The target is a rubrerythrin diiron-binding domain-containing protein from a Chloroflexota bacterium, or possibly one domain of it. Its site takes in the N-terminal tail, an acidic stretch of the following helix, and a second helix with its trailing loop.

Target sequence: MSILLSGTDVIDLAVQLETQGEAFYRQAGQNTAAPEAAALFAELAEEEARHRETFQGLSSAIRVTEIDPTTWEEAAGYIEATINREFFGPDAPILEAAAAGNDLPTLFRRAIAFEQQTLLFFYTLRDLVQPANRHIIDRIIAEEKRHVFNLAARLDQL

Starting nanobody (VHH): EVQLVESGGGLVQPGGSLRLSCAASGRTFSLFKMGWFRQAPGQEREFVALISVATGRTDYSDSAKGRFTISRDNAKNTVYLQMNSLKPEDTGVYFCAAPTFFFSGELYWGQGTQVTVSS

Predicted complex (target, then binder):
Amino acid sequence: MSILLSGTDVIDLAVQLETQGEAFYRQAGQNTAAPEAAALFAELAEEEARHRETFQGLSSAIRVTEIDPTTWEEAAGYIEATINREFFGPDAPILEAAAAGNDLPTLFRRAIAFEQQTLLFFYTLRDLVQPANRHIIDRIIAEEKRHVFNLAARLDQL
Amino acid sequence: EVQLVESGGGLVQPGGSLRLSCAASGRTFSLFKMGWFRQAPGQEREFVALISVATGRTDYSDSAKGRFTISRDNAKNTVYLQMNSLKPEDTGVYFCAAPTFFFSGELYWGQGTQVTVSS
Repeated sequence: MSILLSGTDVIDLAVQLETQGEAFYRQAGQNTAAPEAAALFAELAEEEARHRETFQGLSSAIRVTEIDPTTWEEAAGYIEATINREFFGPDAPILEAAAAGNDLPTLFRRAIAFEQQTLLFFYTLRDLVQPANRHIIDRIIAEEKRHVFNLAARLDQL
Repeated sequence: EVQLVESGGGLVQPGGSLRLSCAASGRTFSLFKMGWFRQAPGQEREFVALISVATGRTDYSDSAKGRFTISRDNAKNTVYLQMNSLKPEDTGVYFCAAPTFFFSGELYWGQGTQVTVSS
């Protein structure tokens, strides 16, 4: 068992993921000459910032003592394996990818991958929060799905 | 790789105060929590305090509550441990620590800084 994993840790991780997404989108927008893409990236950055603030308000939304131990163990293990390898591994932080000055299709593909990974995390998070807070997570999930749809539609037009 | 460097240890009289610092460098982007452990001679390393990088939420050992305060300067990737009302039993080597990855049981460790509380 990880000595650092708790319900507050999971919410703190959500805050950090949204912070990383906001930074990615702001940097991508600054590095993109195409005005419509830059505007989309700026809009997505603002939405990630709103999600970050929402999660900051949910710091006590997960109480591990009220969760079935097997359910908690499985969710924590999945989160640790996924987050450690995809976003915060020593070799490939998502933010450095945005700073590389990649072409626009590459930026859209990376954005979609990031959104898909955060969606997997948010579905897991939804199962862990107290029922009274699930509607808040559901709204964020719906918004993240729209991000993927909009990014994919733009990628198809390139 | 993250490197952690402590400073601020020293000799102090009982009832005195010290402020420890831990500066993180390297791939600090992935840091989730930072904190302090201590080790008295002949004893195991024990938890003192912890702070979340993302939210600033803190946690303290029972012996630290009310006397020690952990804080973080996000711009400098530095955490501080303000230690007040020091007692001889607070004597030991204080190590800065951070998880190598989220939720990992493996920790990056600093070199340690000596705190000695004696009259």

All structures and outcomes here are model predictions, not laboratory measurements. Numbering runs sequentially along each chain, without an antibody scheme. Each step swaps binder residues in the parent, the best design so far, and the swaps carry forward only where stated.

Step 1 swaps Thr55 to Tyr in CDR2 and Phe103 to Trp in CDR3. Thr55 hydrogen-bonds to target Asp12 and rests on Val15, while Phe103 lies against target Leu5 and Glu80. The pair is predicted to weaken binding. No reliable pose emerges, perhaps because the larger rings do not fit.

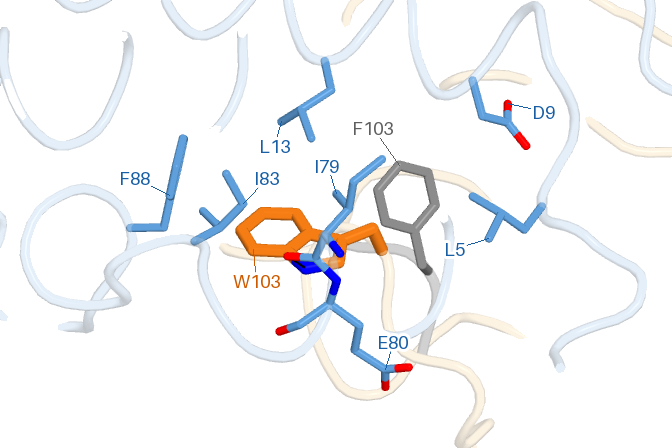
Phe103 to Trp near target Leu5, Ile79 and Glu80, with the old side chain gray, the new one orange and target residues blue. Only one of the repeated predictions is pictured each time, with dashes for its possible hydrogen bonds; only those that persist from model to model count as bonds in the text.

Step 2 swaps Ser52 to Arg in CDR2, with Phe102 to Val and Ser104 to Arg in CDR3. On the target, Ser52 hydrogen-bonds to Asp12, Phe102 meets Phe88, and Ser104 grazes Ser2, Leu4 and Glu80. Together they are predicted to strengthen binding greatly, giving a new parent. Arg52 forms salt bridges to target Asp9 and Asp12, Arg104 pairs with Glu80, and Val102 brushes Leu4 and Asn84. Matching the acidic surface probably helps, though no swap is isolated.

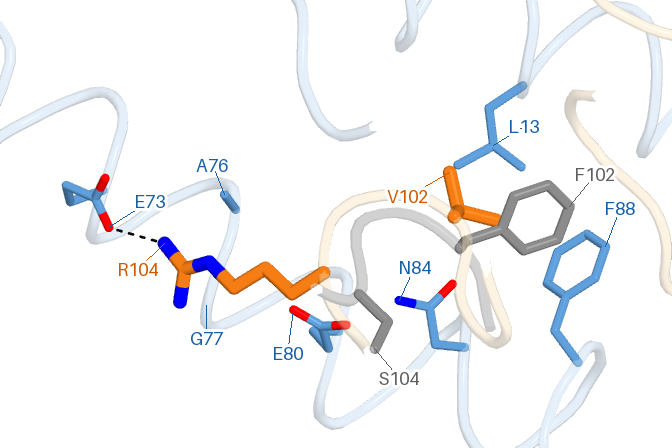
Phe102 to Val and Ser104 to Arg, with target Glu80, Asn84 and Phe88.

Step 3 swaps Ser30 to Arg and Gly35 to Gln in CDR1, and Leu107 to Ala in CDR3. Ser30 skims target Phe88, Gly35 skims target Ile3, and Leu107 packs against that isoleucine. Predicted binding weakens sharply, with no dependable pose. Added bulk or lost hydrophobic contact could be responsible.

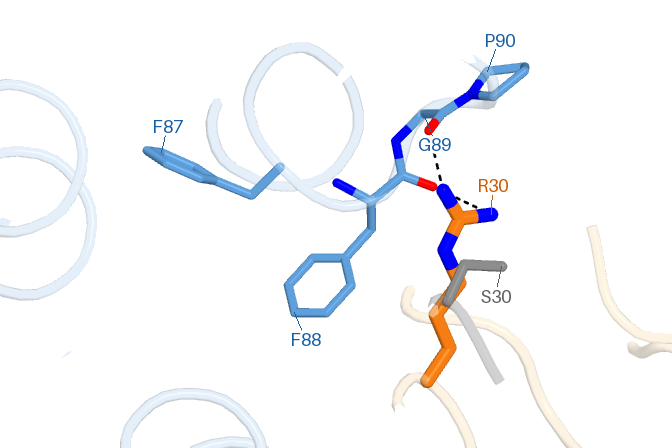
Ser30 to Arg beside target Phe87 through Pro90.

Step 4 swaps Leu31 to Thr in CDR1 and Glu106 to Phe in CDR3. Leu31 hydrogen-bonds through its backbone to target Gln16, and Glu106 has no consistent partner. These swaps are predicted to weaken binding. Thr31 keeps the bond, and Phe106 reaches target Ile3, but binder Lys33 loses its hydrogen bond there and Leu107 its packing. The new ring may displace better contacts.

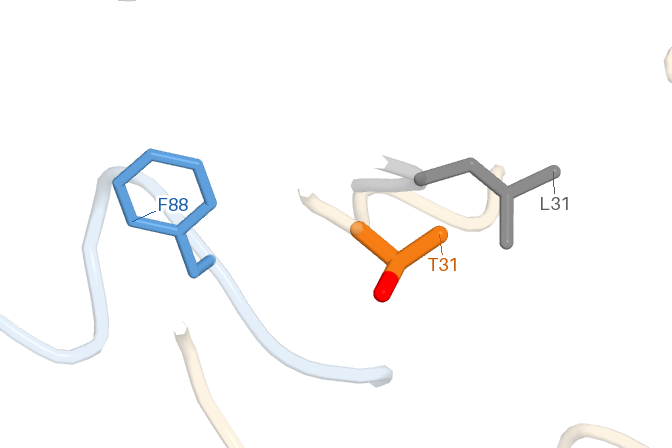
Leu31 to Thr with target Phe88.

Step 5 swaps Ser30 to Tyr and, in CDR3, Phe101 to Tyr. Ser30 grazes target Phe88, and Phe101 sits against target Asn84 and Pro90. Predicted binding is essentially unchanged. Tyr30 makes a backbone hydrogen bond to target Gln16 and meets Pro90, while Tyr101 moves to target Arg85 and Gly89, apparently an even trade.

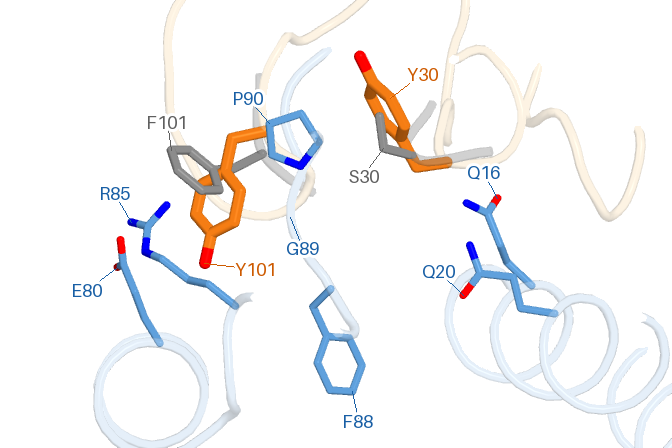
Ser30 to Tyr and Phe101 to Tyr, with target Gln16, Arg85, Gly89 and Pro90.

Step 6 swaps Phe29 to Leu in CDR1. Phe29 leans on target Glu96 and bonds through its backbone to Gln20. Binding is predicted to stay about level. Leu29 keeps the bond and meets target Leu95, suggesting that the ring is dispensable in this parent.

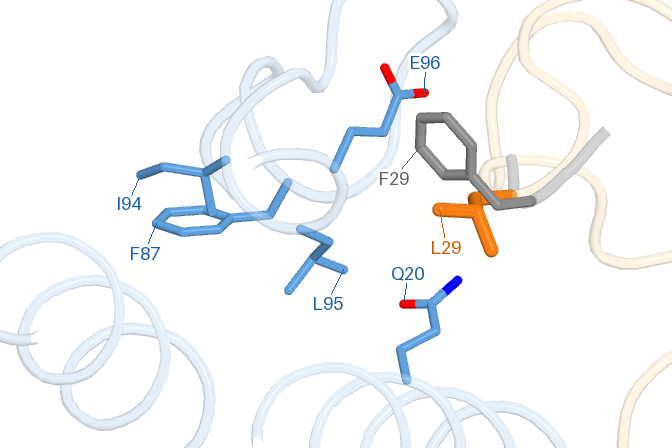
Phe29 to Leu near target Gln20, Leu95 and Glu96.

Step 7 swaps Ser30 to Tyr and, in CDR3, Gly105 to Asp. The old residues lightly touch target Phe88 and Leu4, respectively. The result is a large predicted weakening, without a trustworthy pose. Since step 5 tolerates Tyr30, suspicion falls on Asp105, which restricts the backbone and brings negative charge toward an acidic target.

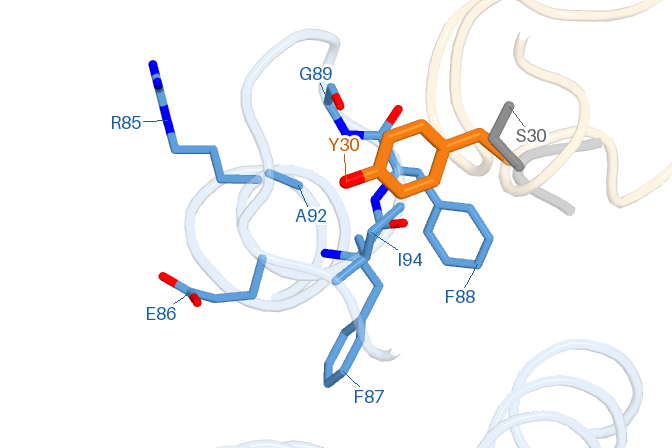
Ser30 to Tyr laid onto the parent's pose, near target Phe87, Phe88 and Gly89.

Step 8 swaps Phe29 to Tyr, Ser30 to Glu and Arg52 to Lys. Phe29 contacts target Gln20 and Glu96, Ser30 grazes Phe88, and Arg52 bridges Asp9 and Asp12. This set is predicted to weaken binding severely, and its placement is uncertain. Glutamate may be repelled, or lysine may span the aspartates less well than arginine's broad guanidinium group.

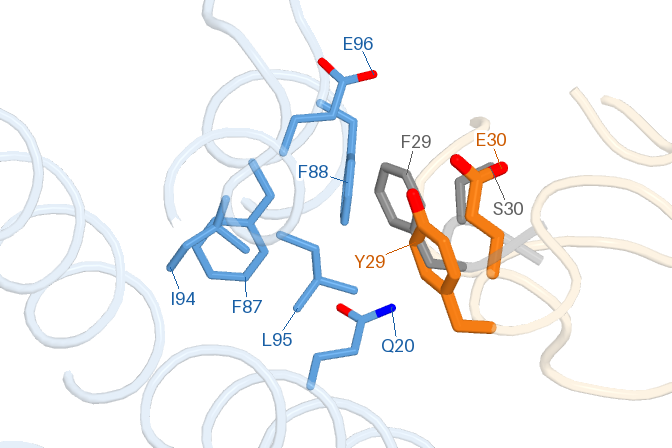
Phe29 to Tyr and Ser30 to Glu, with target Gln20, Phe88 and Glu96.

Step 9 swaps Leu31 to Thr and Phe101 to Tyr. Leu31 has its backbone bond to target Gln16, and Phe101 contacts Asn84 and Pro90. The combination is predicted to strengthen binding and becomes the parent. Thr31 keeps the bond, while Tyr101 only brushes target Asn84 and Phe88. In CDR1, Arg27 gains a salt bridge to target Asp91, Phe29 reaches Pro90, and Ser30 takes over from Phe29 in bonding to Gln20. The benefit may come from this resettling, since neither swap brings a gain with its earlier partner.

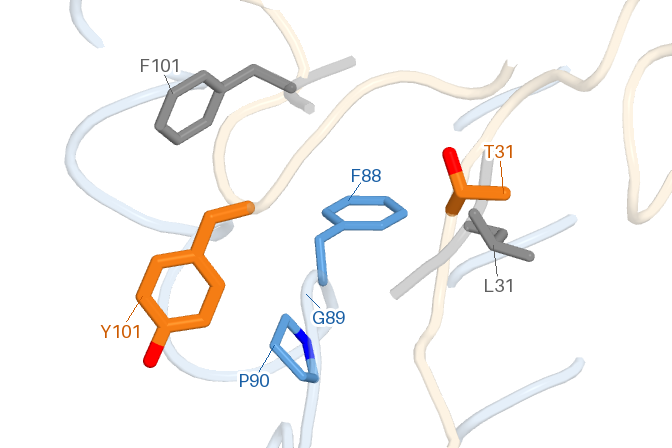
Leu31 to Thr and Phe101 to Tyr near target Phe88, Gly89 and Pro90, with the old binder laid onto the new pose.

Step 10 swaps Leu50 to Phe in CDR2 and Val102 to Gln. Leu50 lightly contacts target Ser2 and Ile3, as Val102 does Asn84. Binding is predicted to weaken greatly, and no clear pose forms. Either crowding at the target's tail or a polar group at binder position 102 could explain it.

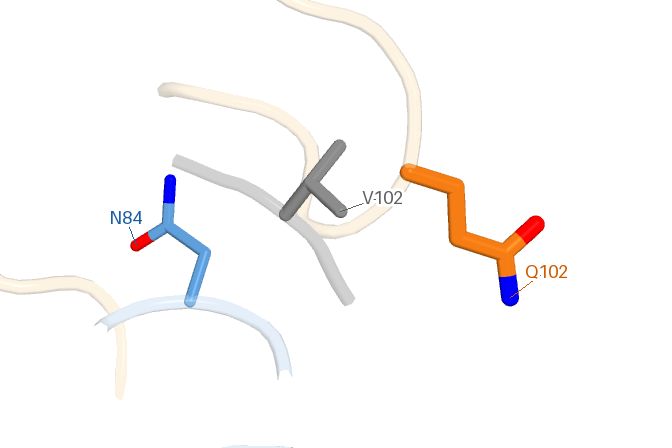
Val102 to Gln beside target Asn84.

Step 11 swaps Val53 to Pro in CDR2, where valine just reaches target Gln16. The swap is predicted to weaken binding. Pro53 presses on target Asp12 and Gln16, but the binder shifts, and its Ser30 loses hydrogen bonds to target Gln20 and Phe87. Proline's rigid backbone may pull the neighboring loops out of register.

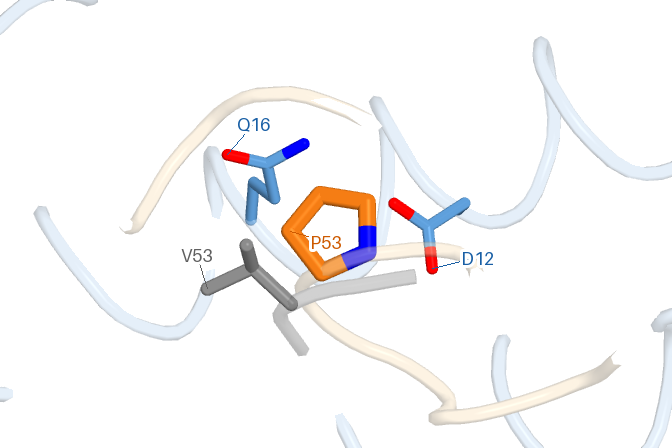
Val53 to Pro with target Asp12 and Gln16.

Step 12 swaps Ser30 to Tyr alone. Ser30 now hydrogen-bonds to target Gln20 and the backbones of Phe87 and Gly89, and lies against Phe88 and Leu95. Predicted binding holds steady. Tyr30 keeps the Gly89 bond and covers target Phe88, Ala92 and Leu95, so packing may offset the lost hydrogen bonds.

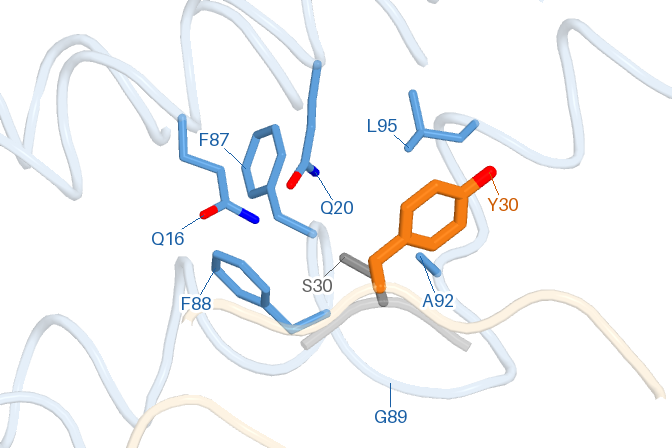
Ser30 to Tyr among target Gln20, Phe88, Ala92 and Leu95.

Step 13 swaps Arg52 to Ser and Tyr101 to Phe, restoring the starting residues. Arg52 bridges target Asp9 and Asp12, and Tyr101 skims Asn84 and Phe88. The reversal is predicted to weaken binding steeply and leaves no reliable pose. The lost salt bridges are the likelier cause, though Phe101 may contribute.

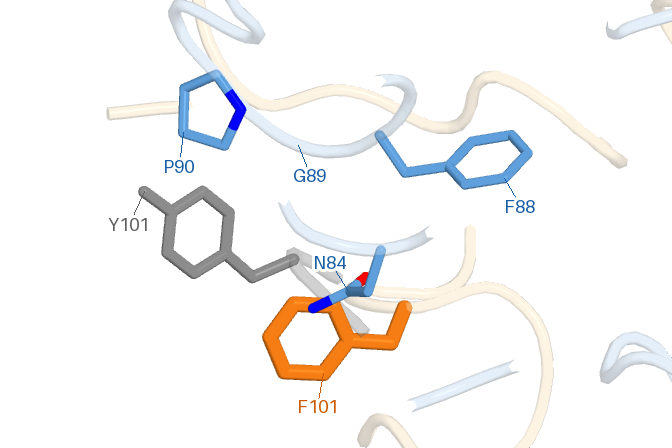
Tyr101 to Phe laid onto the parent's pose, near target Asn84 and Phe88.

Step 14 swaps Pro99 to Phe and Arg104 to Lys in CDR3. Pro99 rests on target Ile3 and Leu4, and Arg104 pairs with Glu80. Much weaker binding is predicted. Phe99 holds only Leu4, Lys104 scarcely reaches Glu80, and the binder moves, losing CDR1 contacts with target Phe87 and Pro90. Either swap could drive the movement.

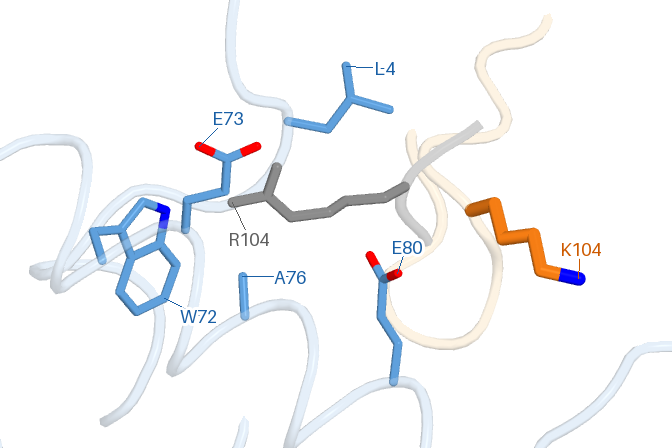
Arg104 to Lys near target Glu73, Ala76 and Glu80.

Step 15 swaps Leu50 to Phe alone, where leucine grazes target Ser2 and Ile3. This leaves predicted binding much the same. The ring fits against target Met1, Ser2 and Ile3, which points to Gln102 as the likely problem in step 10.

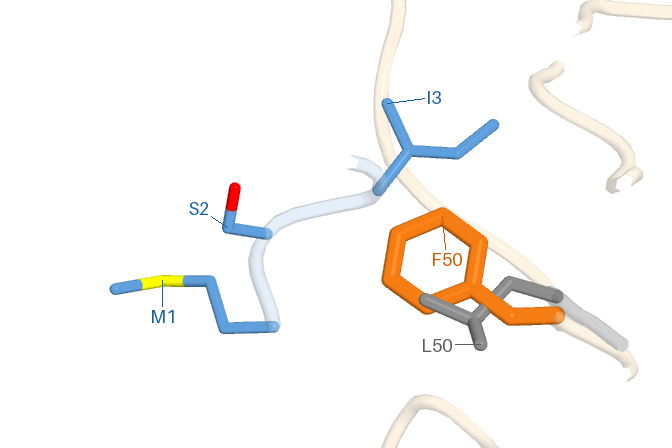
Leu50 to Phe with target Met1, Ser2 and Ile3.

Step 16 swaps Gly35 to Arg, Phe103 to Gln and Arg104 to Glu. Gly35 skims target Ile3, Phe103 contacts Leu5, Ile79 and Glu80, and Arg104 pairs with Glu80. The trio is predicted to weaken binding greatly, with no settled pose. Glu104 may repel target Glu80, and position 35 may lack room for a long side chain, consistent with step 3.

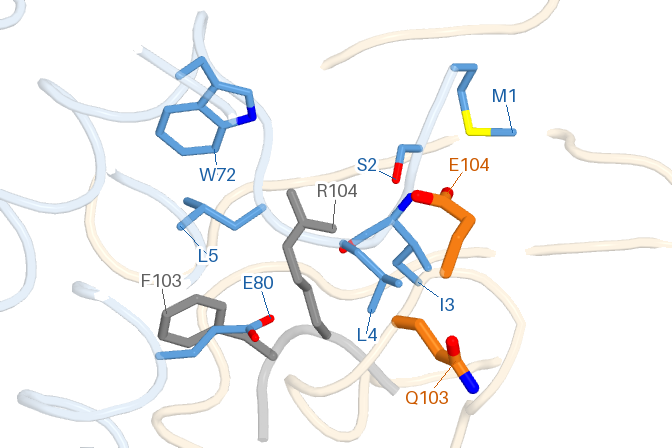
Phe103 to Gln and Arg104 to Glu laid onto the parent's pose, near target Leu4, Leu5 and Glu80.

Step 17 swaps Pro99 to Leu, where proline sits on target Ile3 and Leu4. Binding is predicted to weaken. Leu99 adds target Leu5, but binder Arg27 trades Asp91 for Glu96, Phe29 leaves Pro90, and Ser30 loses its bond to Gln20. As in step 14, losing proline seems to disturb CDR1.

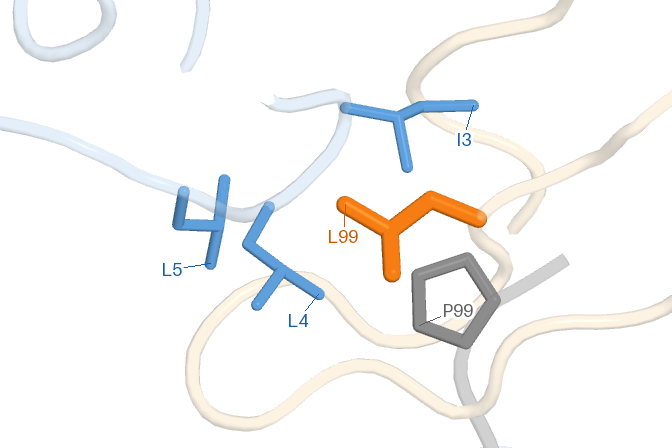
Pro99 to Leu beside target Ile3, Leu4 and Leu5.

Step 18 swaps Phe103 to Gly, removing a ring that lies against target Leu5, Ile79 and Glu80. This is predicted to strengthen binding and is kept. Gly103 makes little contact and Arg104 loses its salt bridge, but framework Phe37 and Phe47 gain target Met1 and Ser2, and Tyr101 settles on target Phe88. A smaller, more flexible CDR3 may let the rest of the binder seat better.

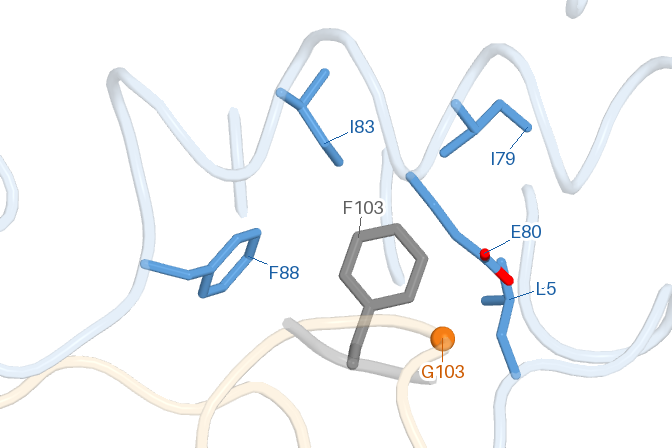
Phe103 to Gly near target Leu5, Ile79 and Glu80.

The best design overall comes from step 18 and is predicted to bind far more strongly than the start. It carries Leu31 to Thr, Ser52 to Arg, Phe101 to Tyr, Phe102 to Val, Phe103 to Gly and Ser104 to Arg.

Final sequence: EVQLVESGGGLVQPGGSLRLSCAASGRTFSTFKMGWFRQAPGQEREFVALIRVATGRTDYSDSAKGRFTISRDNAKNTVYLQMNSLKPEDTGVYFCAAPTYVGRGELYWGQGTQVTVSS

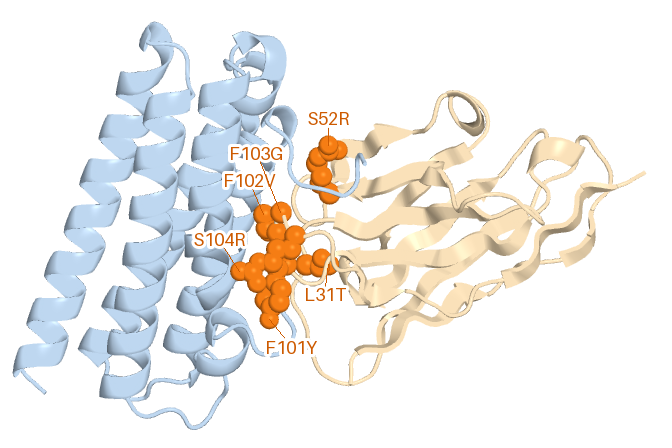
The whole final complex, with the target pale blue, the binder pale orange and side chains that differ from the start as orange spheres.

The predictions favor a binder that meets target Asp9 and Asp12 with positive charge, supplied by Lys33, Arg52 and Arg57 and backed by a hydrogen bond from Thr55. They favor hydrophobic cover for target Leu13 and Phe88 from Phe32 and Val102, and for target Ile3 from Phe37, Pro99 and Leu107. Binder Arg27, Phe29 and Ser30 hold the target stretch from Phe87 to Asp91, with Thr31 and Tyr101 favored as a pair. Glycine is preferred to phenylalanine at 103, and arginine remains the best-supported choice at 104, although its salt bridge does not persist.

Leu29, Tyr30 and Phe50 are each tolerated without predicted gain. The predictions argue against replacing Pro99 or placing proline at 53. Less certainly, because the swaps come in groups, they also disfavor new acidic residues, long side chains at 35 and glutamine at 102.